Side-chain substitutions in a minibinder against a thioredoxin family protein

The starting design was a 65-residue minibinder that rested its strands and loops against a thioredoxin family protein from the Terrabacteria group.

Target sequence: MRTPDIELLWWAGCPSTDRAQAELEQALGDVGLSNARVRRTEIDTDDEASSRGFLGSPTILVDGVDVASPSPEGDVGLSCRVYRRRDGRISPTPDPDDMREALQRAARAREEDGR

Starting binder sequence: GITIRIYENPDSPKIVLVLEVDDERGTATLRIYRRDPFRGYRLLREEVYPKETEFDFGGDFLEVN

Structure prediction before any mutation:
């Protein structure tokens, strides 16, 4: 598999999942990965949140790595997440440049492994 | 002074956002609460930002009257 594994973790208590999906799909197109699929994974119990280290909805993982730089002491649980964008705004979804760069890093890492 | 604004999404009623702007301290404190079944509120997250910080919740959370 040459495309990154992209996962969108979400909790139904928070409203921003569709916004995050759309913004992530735009980022995929921007970096030439439009053929990659996004897996949406619902987190709906405290046990699931604990096992995944879920920092709140929505969370985007690329090859298991969060696209944002989460605090090491982030609150795991069923909650809504907030992101500081590069322009200083606080938003319910990650900065598009953080998403694009995470995708590019994953693509480069796979090229290095794909000897 | 201190200004408090409250934000909710009626389609996602378990979460309430409370934004406290303190002009004297120059801070904007965002608190995220979860409403429990007995109308209590549990603090899930508290972040402190400069008071000039712009919050872009779009249509996901709307200020309540």
């Amino acid at each position: 598999m040459r495309t990154p594994d992209i996962e969108l973790l979400w909790w139904a208590g928070c409203p921003s999942t569709d916004r995050a999906q759309a913004e992530l799909e735009q980022a995929l197109g921007d970096v030439g990965l439009s053929n990659a699929r996004v897996r949406r994974t619902e987190i709906d119990t405290d046990d699931e949140a604990s096992s995944r280290g879920f920092l709140g909805s929505p969370t985007i993982l690329v090859d298991g790595v969060d696209v944002a730089s989460p605090s090491p002491e982030g609150d795991v649980g069923l909650s809504c997440r907030v992101y500081r964008r590069r322009d200083g705004r606080i938003s319910p979804t990650p900065d598009p440049d953080d998403m694009r760069e995470a995708l590019q890093r994953a693509a480069r890492a796979r090229e290095e492994d794909g000897r | 002074g201190i200004t408090i604004r409250i934000y909710e999404n009626p389609d996602s009623p378990k979460i309430v956002l409370v934004l406290e702007v303190d002009d004297e301290r120059g801070t904007a404190t965002l608190r995220i609460y979860r409403r429990d079944p007995f109308r209590g509120y549990r603090l899930l997250r508290e972040e402190v930002y400069p008071k000039e910080t712009e919050f872009d919740f779009g249509g996901d959370f709307l200020e309540v009257n």

All structures and binding outcomes described here were computed, and none was measured.

Strand 5 of the binder ran alongside a target strand, with binder E54 and D56 forming backbone hydrogen bonds to target I90. Binder Y49, T53 and F55 gathered around the same isoleucine. Binder D56 formed salt bridges with target R19 and R89, and binder D60 also paired with R19. Target P15, in a loop, was surrounded by binder N9, S12, D60 and F61. Elsewhere, binder I15 lay against target W11 and C80, binder R34 against W11, and binder L44 against target S79.

Each variant carried one substitution and was compared with the template, meaning the best design up to that point. The starting design was the first template.

1. E54R, in binder strand 5, was predicted to bind on par with the template. The glutamate had rested against target R89, and the arginine did too, although this brought like charges close together. The backbone hydrogen bond to target I90 survived. A main-chain bond does not require a particular side chain, which may explain why the charge reversal was tolerated. The substitution was not kept.

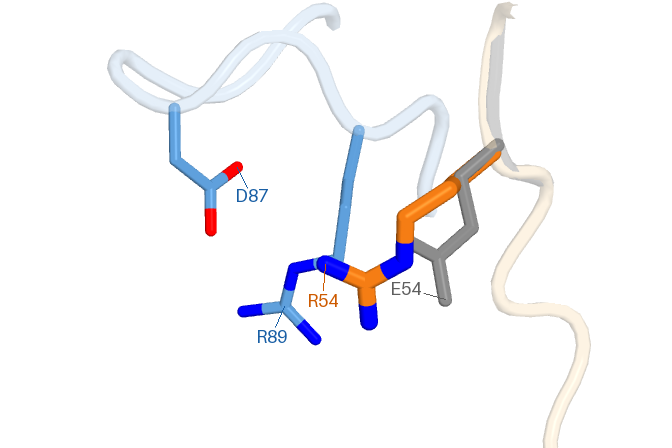
Binder substitution E54R near target D87 and R89, with the old side chain in gray, the new one in orange and target residues in blue. Only one of the repeated predictions is pictured each time, with dashes for its possible hydrogen bonds; a bond that most other predictions lack is treated as absent in the text.

2. F61S, in a binder loop, likely disfavored complex formation in the model. The phenylalanine had covered target P15, whereas serine made no lasting contact with the target. Binder D60 also lost its contact with P15 and its hydrogen bond to target S16, and binder T53 left target I90. New contacts, including those of binder F57 with target I90 and S91, did not compensate. A proline ring offers a nonpolar surface, and serine was probably too small and polar to cover it. The template kept F61.

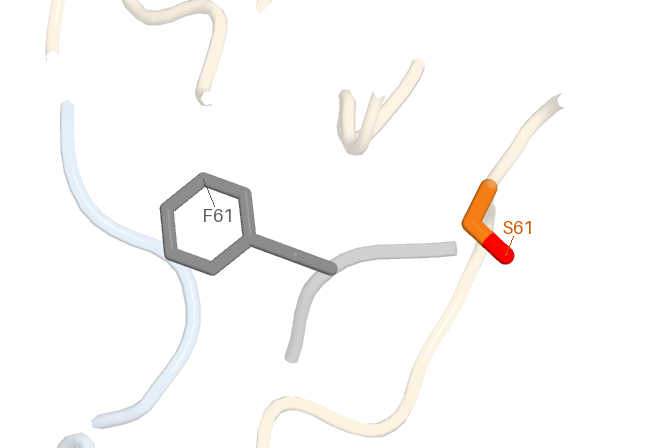
Binder substitution F61S, with the old binder laid onto the new pose and no target residue near enough to be drawn.

3. D60H, at the neighboring loop position, was computed to be destabilizing for binding. The aspartate had touched target P15 and S16, hydrogen-bonded to S16 and formed a salt bridge with R19 in a target helix. Histidine only leaned against R19. Being larger and mostly uncharged, it was presumably a poor substitute for a carboxylate between a serine and an arginine. Binder R45 and F57 gained contacts elsewhere, but the template retained D60.

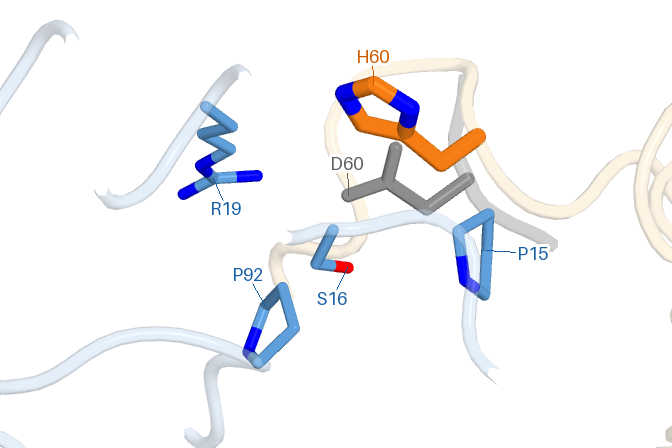
Binder substitution D60H with target P15, S16, R19 and P92.

4. N9V, in a binder loop, gave a predicted affinity about level with the template's. Asparagine and valine both lay against target P15, so exchanging a polar amide for a branched hydrocarbon of similar size brought no new partner. The amide seemed to contribute nothing that valine could not replace. The template was unchanged.

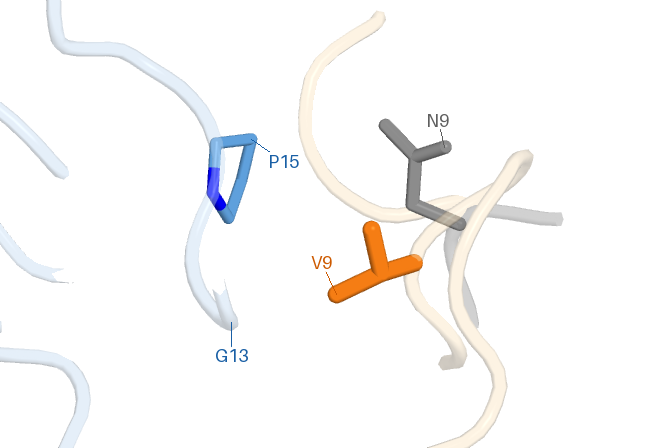
Binder substitution N9V beside target G13 and P15.

5. Y49G, in binder strand 4, was expected to disfavor complex formation. The tyrosine had lain across target R84 and I90, and glycine held neither. Binder T53 also lost touch with I90. Binder E47 and V48 picked up polar contacts with target R84, and E47 reached target V82, without restoring the ranking. The lost aromatic surface was a plausible cause, though glycine can also make a strand less stable. Y49 stayed.

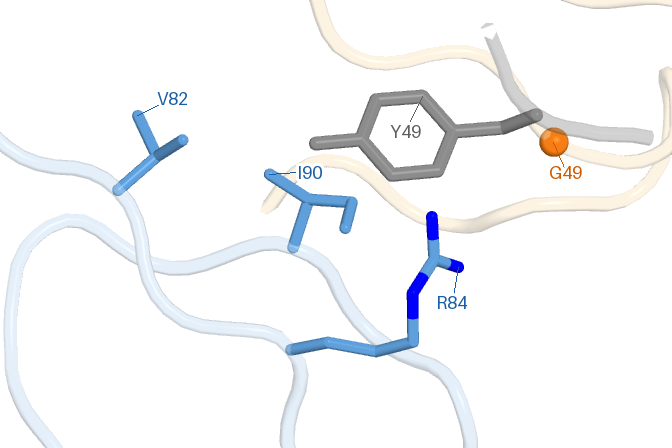
Binder substitution Y49G with target V82, R84 and I90.

6. S12Q, in a binder loop, was modelled as neutral for binding. Serine had touched only target P15. Glutamine preserved that contact and added hydrogen bonds to the backbone of target A12 and C14. Polar groups must give up bonds to water before they bond to each other, which may be why the additions brought no clear gain. The variant was set aside.

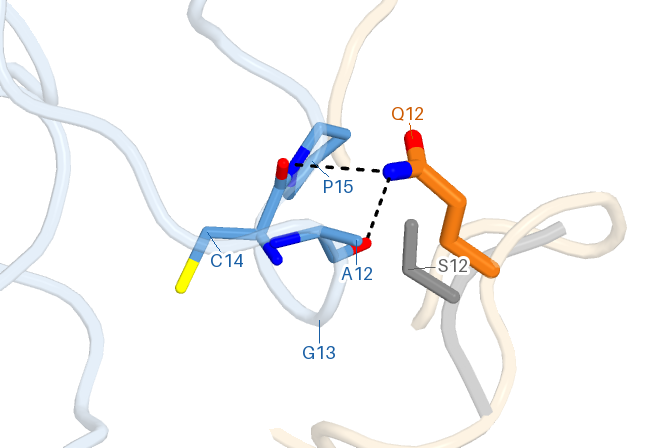
Binder substitution S12Q beside target A12, G13, C14 and P15.

7. F61W was predicted to leave complex formation unaffected. Tryptophan covered target P15 as phenylalanine had and extended to target C80, while binder S12 gained a hydrogen bond to the backbone of target G13. Read alongside the serine variant, this suggested that the loop position needed nonpolar bulk, but that phenylalanine already supplied enough. The template kept F61.

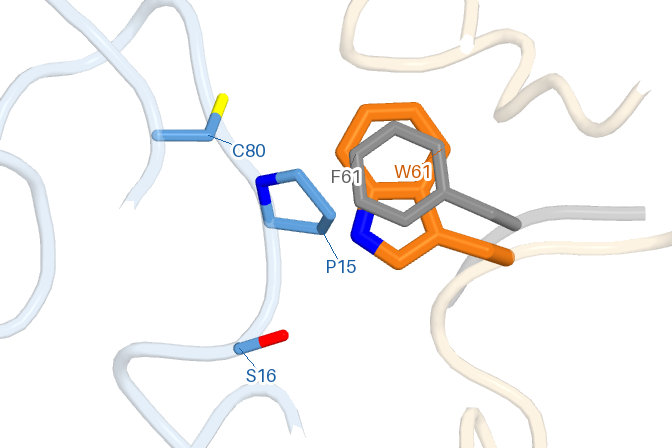
Binder substitution F61W with target P15, S16 and C80.

8. K14V, in a binder loop, left the computed binding on par with the template. Lysine had no persistent target contact, and valine only grazed target W11 and G13, as might be expected at the rim of an interface. Elsewhere, binder R45 gained a hydrogen bond to the backbone of target C80, and binder D60 lost its salt bridge to target R19. The earlier cost of D60H may therefore have involved more than that bridge. K14V was not carried forward.

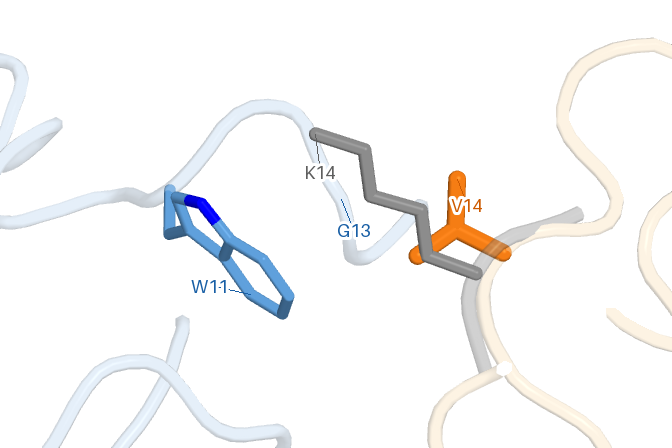
Binder substitution K14V near target W11 and G13.

9. R34E, in binder strand 3, was neutral for binding in the prediction. Arginine had rested on target W11, whereas glutamate scarcely reached it. Binder R45 again bonded to the backbone of target C80. Arginine generally suits the face of an aromatic ring better than a carboxylate does, so this contact either mattered little or was offset by the new bond. The template retained R34.

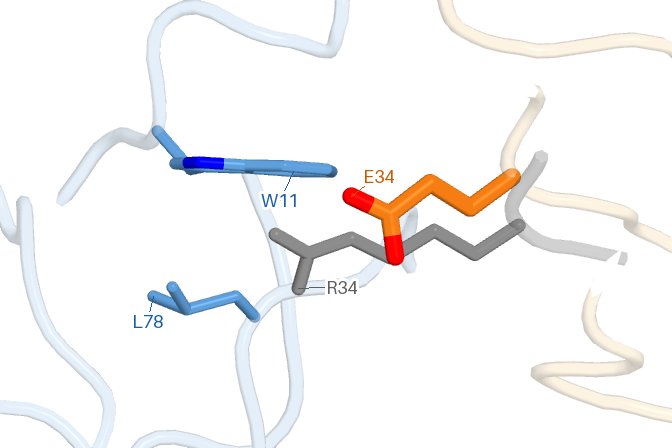
Binder substitution R34E with target W11 and L78.

10. E54L was expected to bind about as tightly as the template. Leucine gave up the glutamate's contact with target R89 but preserved the main-chain hydrogen bond to target I90. Acidic, basic and nonpolar residues had now ranked alike here, supporting the inference that this strand position worked mainly through its backbone. The template did not change.

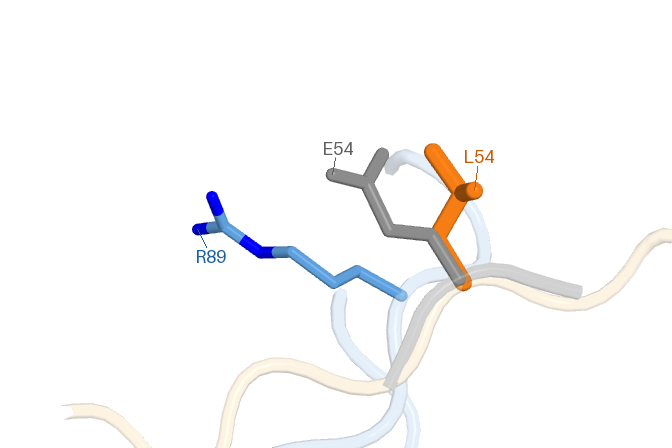
Binder substitution E54L beside target R89.

11. D56T, further along binder strand 5, was predicted to disfavor complex formation. Threonine maintained the backbone pairing with target I90, added a hydrogen bond to that residue's main chain and touched target R89. It could not, however, replace the aspartate's salt bridges to target R19 and R89. Unlike binder position 54, this site appeared to need its negative charge as well as its backbone. D56 stayed.

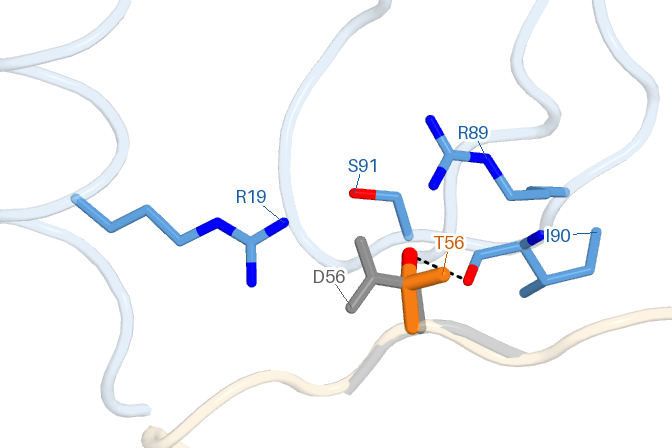
Binder substitution D56T with target R19, R89, I90 and S91.

12. L30W, in binder strand 3, was computed to be strongly destabilizing for binding. Leucine had only brushed target V82. With tryptophan, the binder could not be placed reliably on the target, so no new contacts could explain the result. One possibility was that the large, rigid ring did not fit the space available, disturbing either the interface or the binder's own fold. The substitution was dropped.

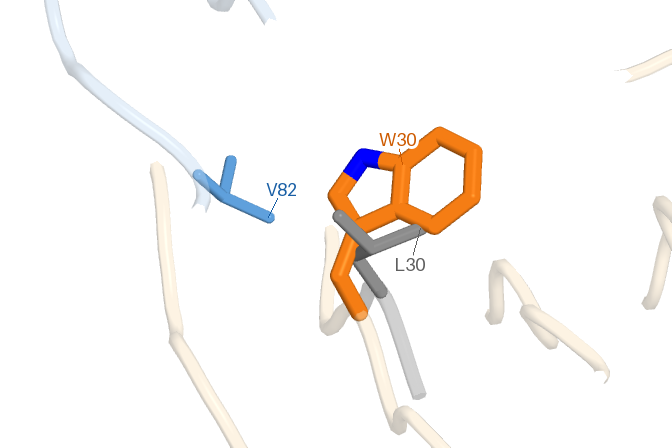
Binder substitution L30W near target V82.

13. F61M gave a binder modelled as on par with the template. Methionine took over the phenylalanine's contact with target P15. Since phenylalanine, tryptophan and methionine ranked alike and serine ranked lower, a sizeable hydrophobic side chain seemed to matter more than an aromatic ring as such. The template again kept F61.

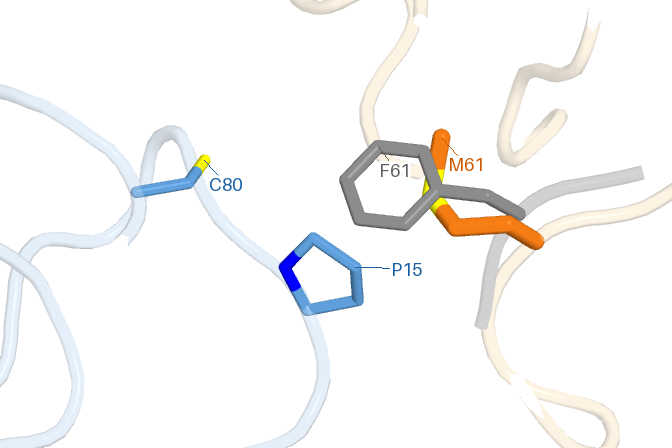
Binder substitution F61M with target P15 and C80.

14. S12F was predicted to favor complex formation. Where serine had met only target P15, phenylalanine spread along target G13, C14 and P15. The gain came even though binder N9 lost its contact with P15 and binder D56 lost its salt bridge to target R19. Glycine leaves a loop's backbone accessible, and a flat ring probably covered this stretch more profitably than glutamine had hydrogen-bonded to it. The S12F variant became the template.

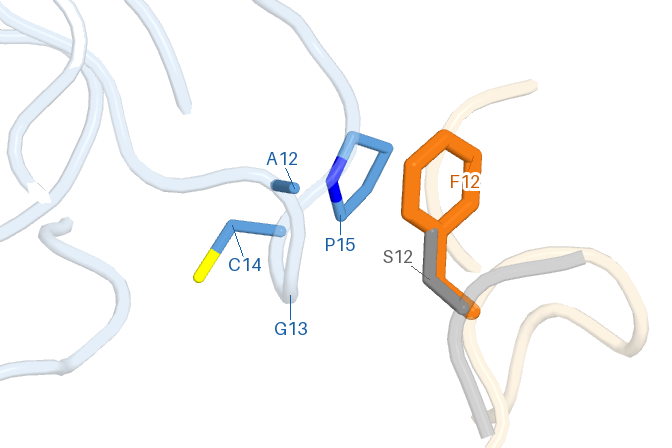
Binder substitution S12F beside target A12, G13, C14 and P15.

15. R34H, made on the template carrying F12, was computed to be neutral for binding. Histidine made only glancing contact with target W11, against which arginine had lain. Glutamate had behaved similarly, and this time no contact appeared elsewhere to compensate. The arginine's contact with W11 therefore seemed to contribute little. The substitution was not kept.

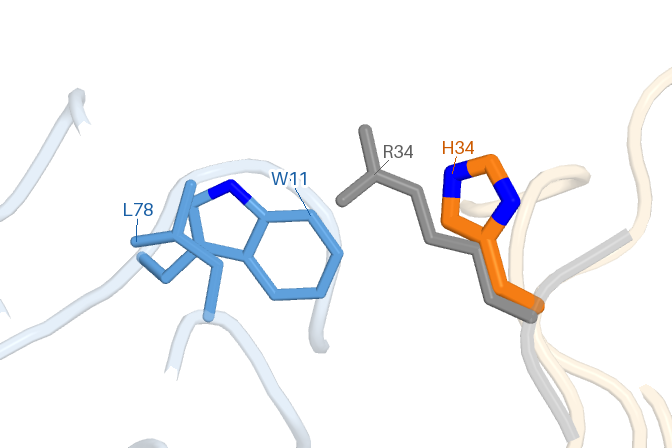
Binder substitution R34H with target W11 and L78.

16. E47F, in binder strand 4, was predicted to bind more tightly than the template. Glutamate had no stable partner on the target, whereas phenylalanine settled against target V82, a nonpolar side chain better suited to a ring than to a charge. Binder R45 also came against target D75 and hydrogen-bonded to its backbone, and binder D56 regained its salt bridge to target R19. Burial of the valine probably helped, although these accompanying shifts may have shared in the effect. E47F joined S12F in the template.

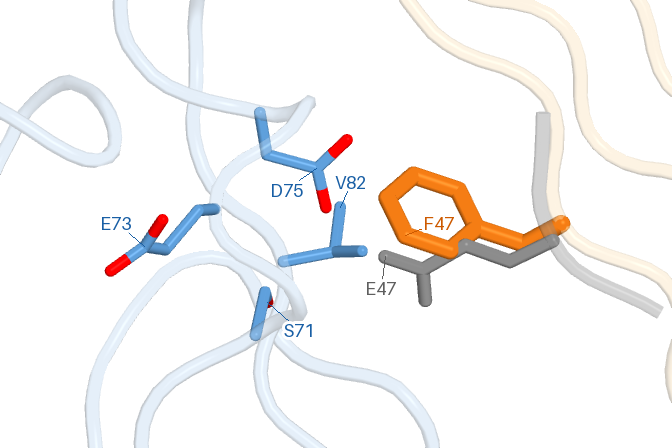
Binder substitution E47F with target S71, E73, D75 and V82.

17. L30V likely disfavored complex formation, according to the model. In the current template, the leucine in strand 3 sat against target V82, and the shorter valine lost that contact. Tryptophan had fared far worse than leucine on the earlier template. Together, the results suggested a site with a narrow size preference, where leucine was long enough to reach the target without crowding its surroundings. L30 stayed.

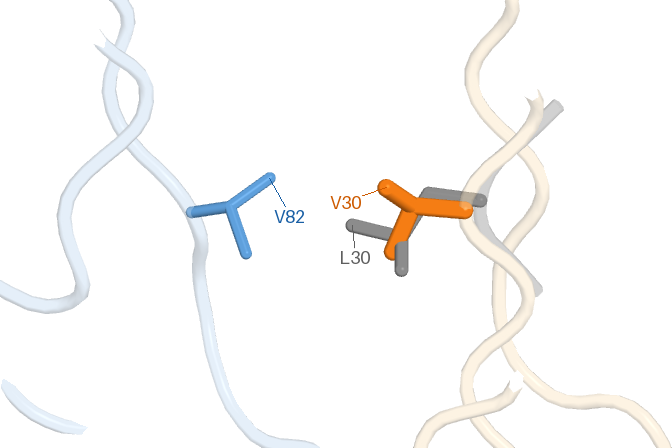
Binder substitution L30V near target V82.

18. E54Q was expected to be neutral for binding. Like leucine before it, glutamine lost the contact with target R89 and maintained the backbone hydrogen bond to target I90. Removing the charge while keeping nearly the same shape made no clear difference, a reminder that an acid beside an arginine need not be an important pair. The template retained E54.

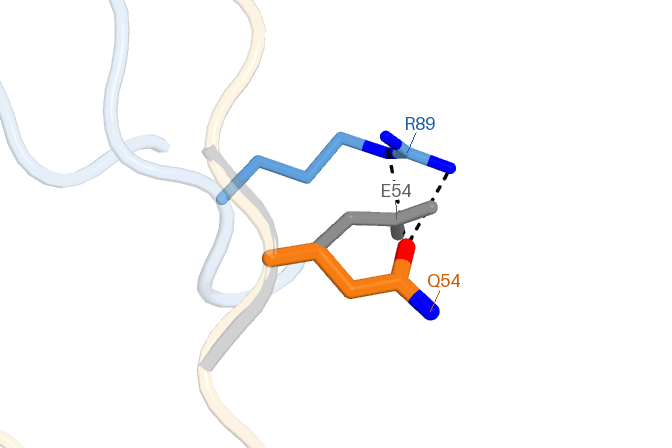
Binder substitution E54Q beside target R89.

The best design of the series carried S12F and E47F. Its predicted binding ranked far above that of the starting design, and its interface was modelled with confidence.

Final binder sequence: GITIRIYENPDFPKIVLVLEVDDERGTATLRIYRRDPFRGYRLLREFVYPKETEFDFGGDFLEVN

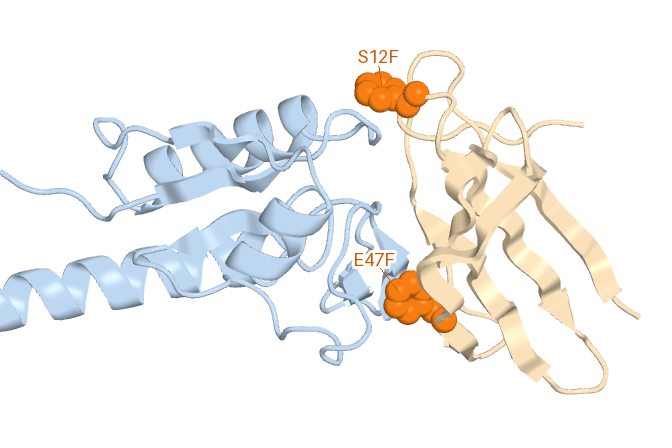
The whole final complex, with the target in pale blue, the binder in pale orange and the substituted binder side chains F12 and F47 as orange spheres.

Taken together, the predictions favored nonpolar cover over the target's P15 loop and V82. At the loop, they preferred phenylalanine to serine or glutamine at binder position 12, along with a large hydrophobic residue at position 61, where phenylalanine, tryptophan and methionine all served. At target V82, they preferred phenylalanine at binder position 47 and leucine at position 30. They also favored keeping binder Y49 against target I90, beside the backbone pairing made by binder positions 54 and 56.

Charge was favored at specific places: aspartate at binder position 56, facing target R19 and R89, and aspartate at binder position 60, facing target S16 and R19. Binder positions 9, 14, 34 and 54 tolerated the substitutions tried without benefiting from them, while other contacting residues, such as binder I15, L44 and F55, were never varied. The changes to avoid in the binder, as predicted, were replacing either aspartate with an uncharged residue, cutting back the large side chains at positions 49 and 61, and making position 30 either shorter or much bulkier than leucine.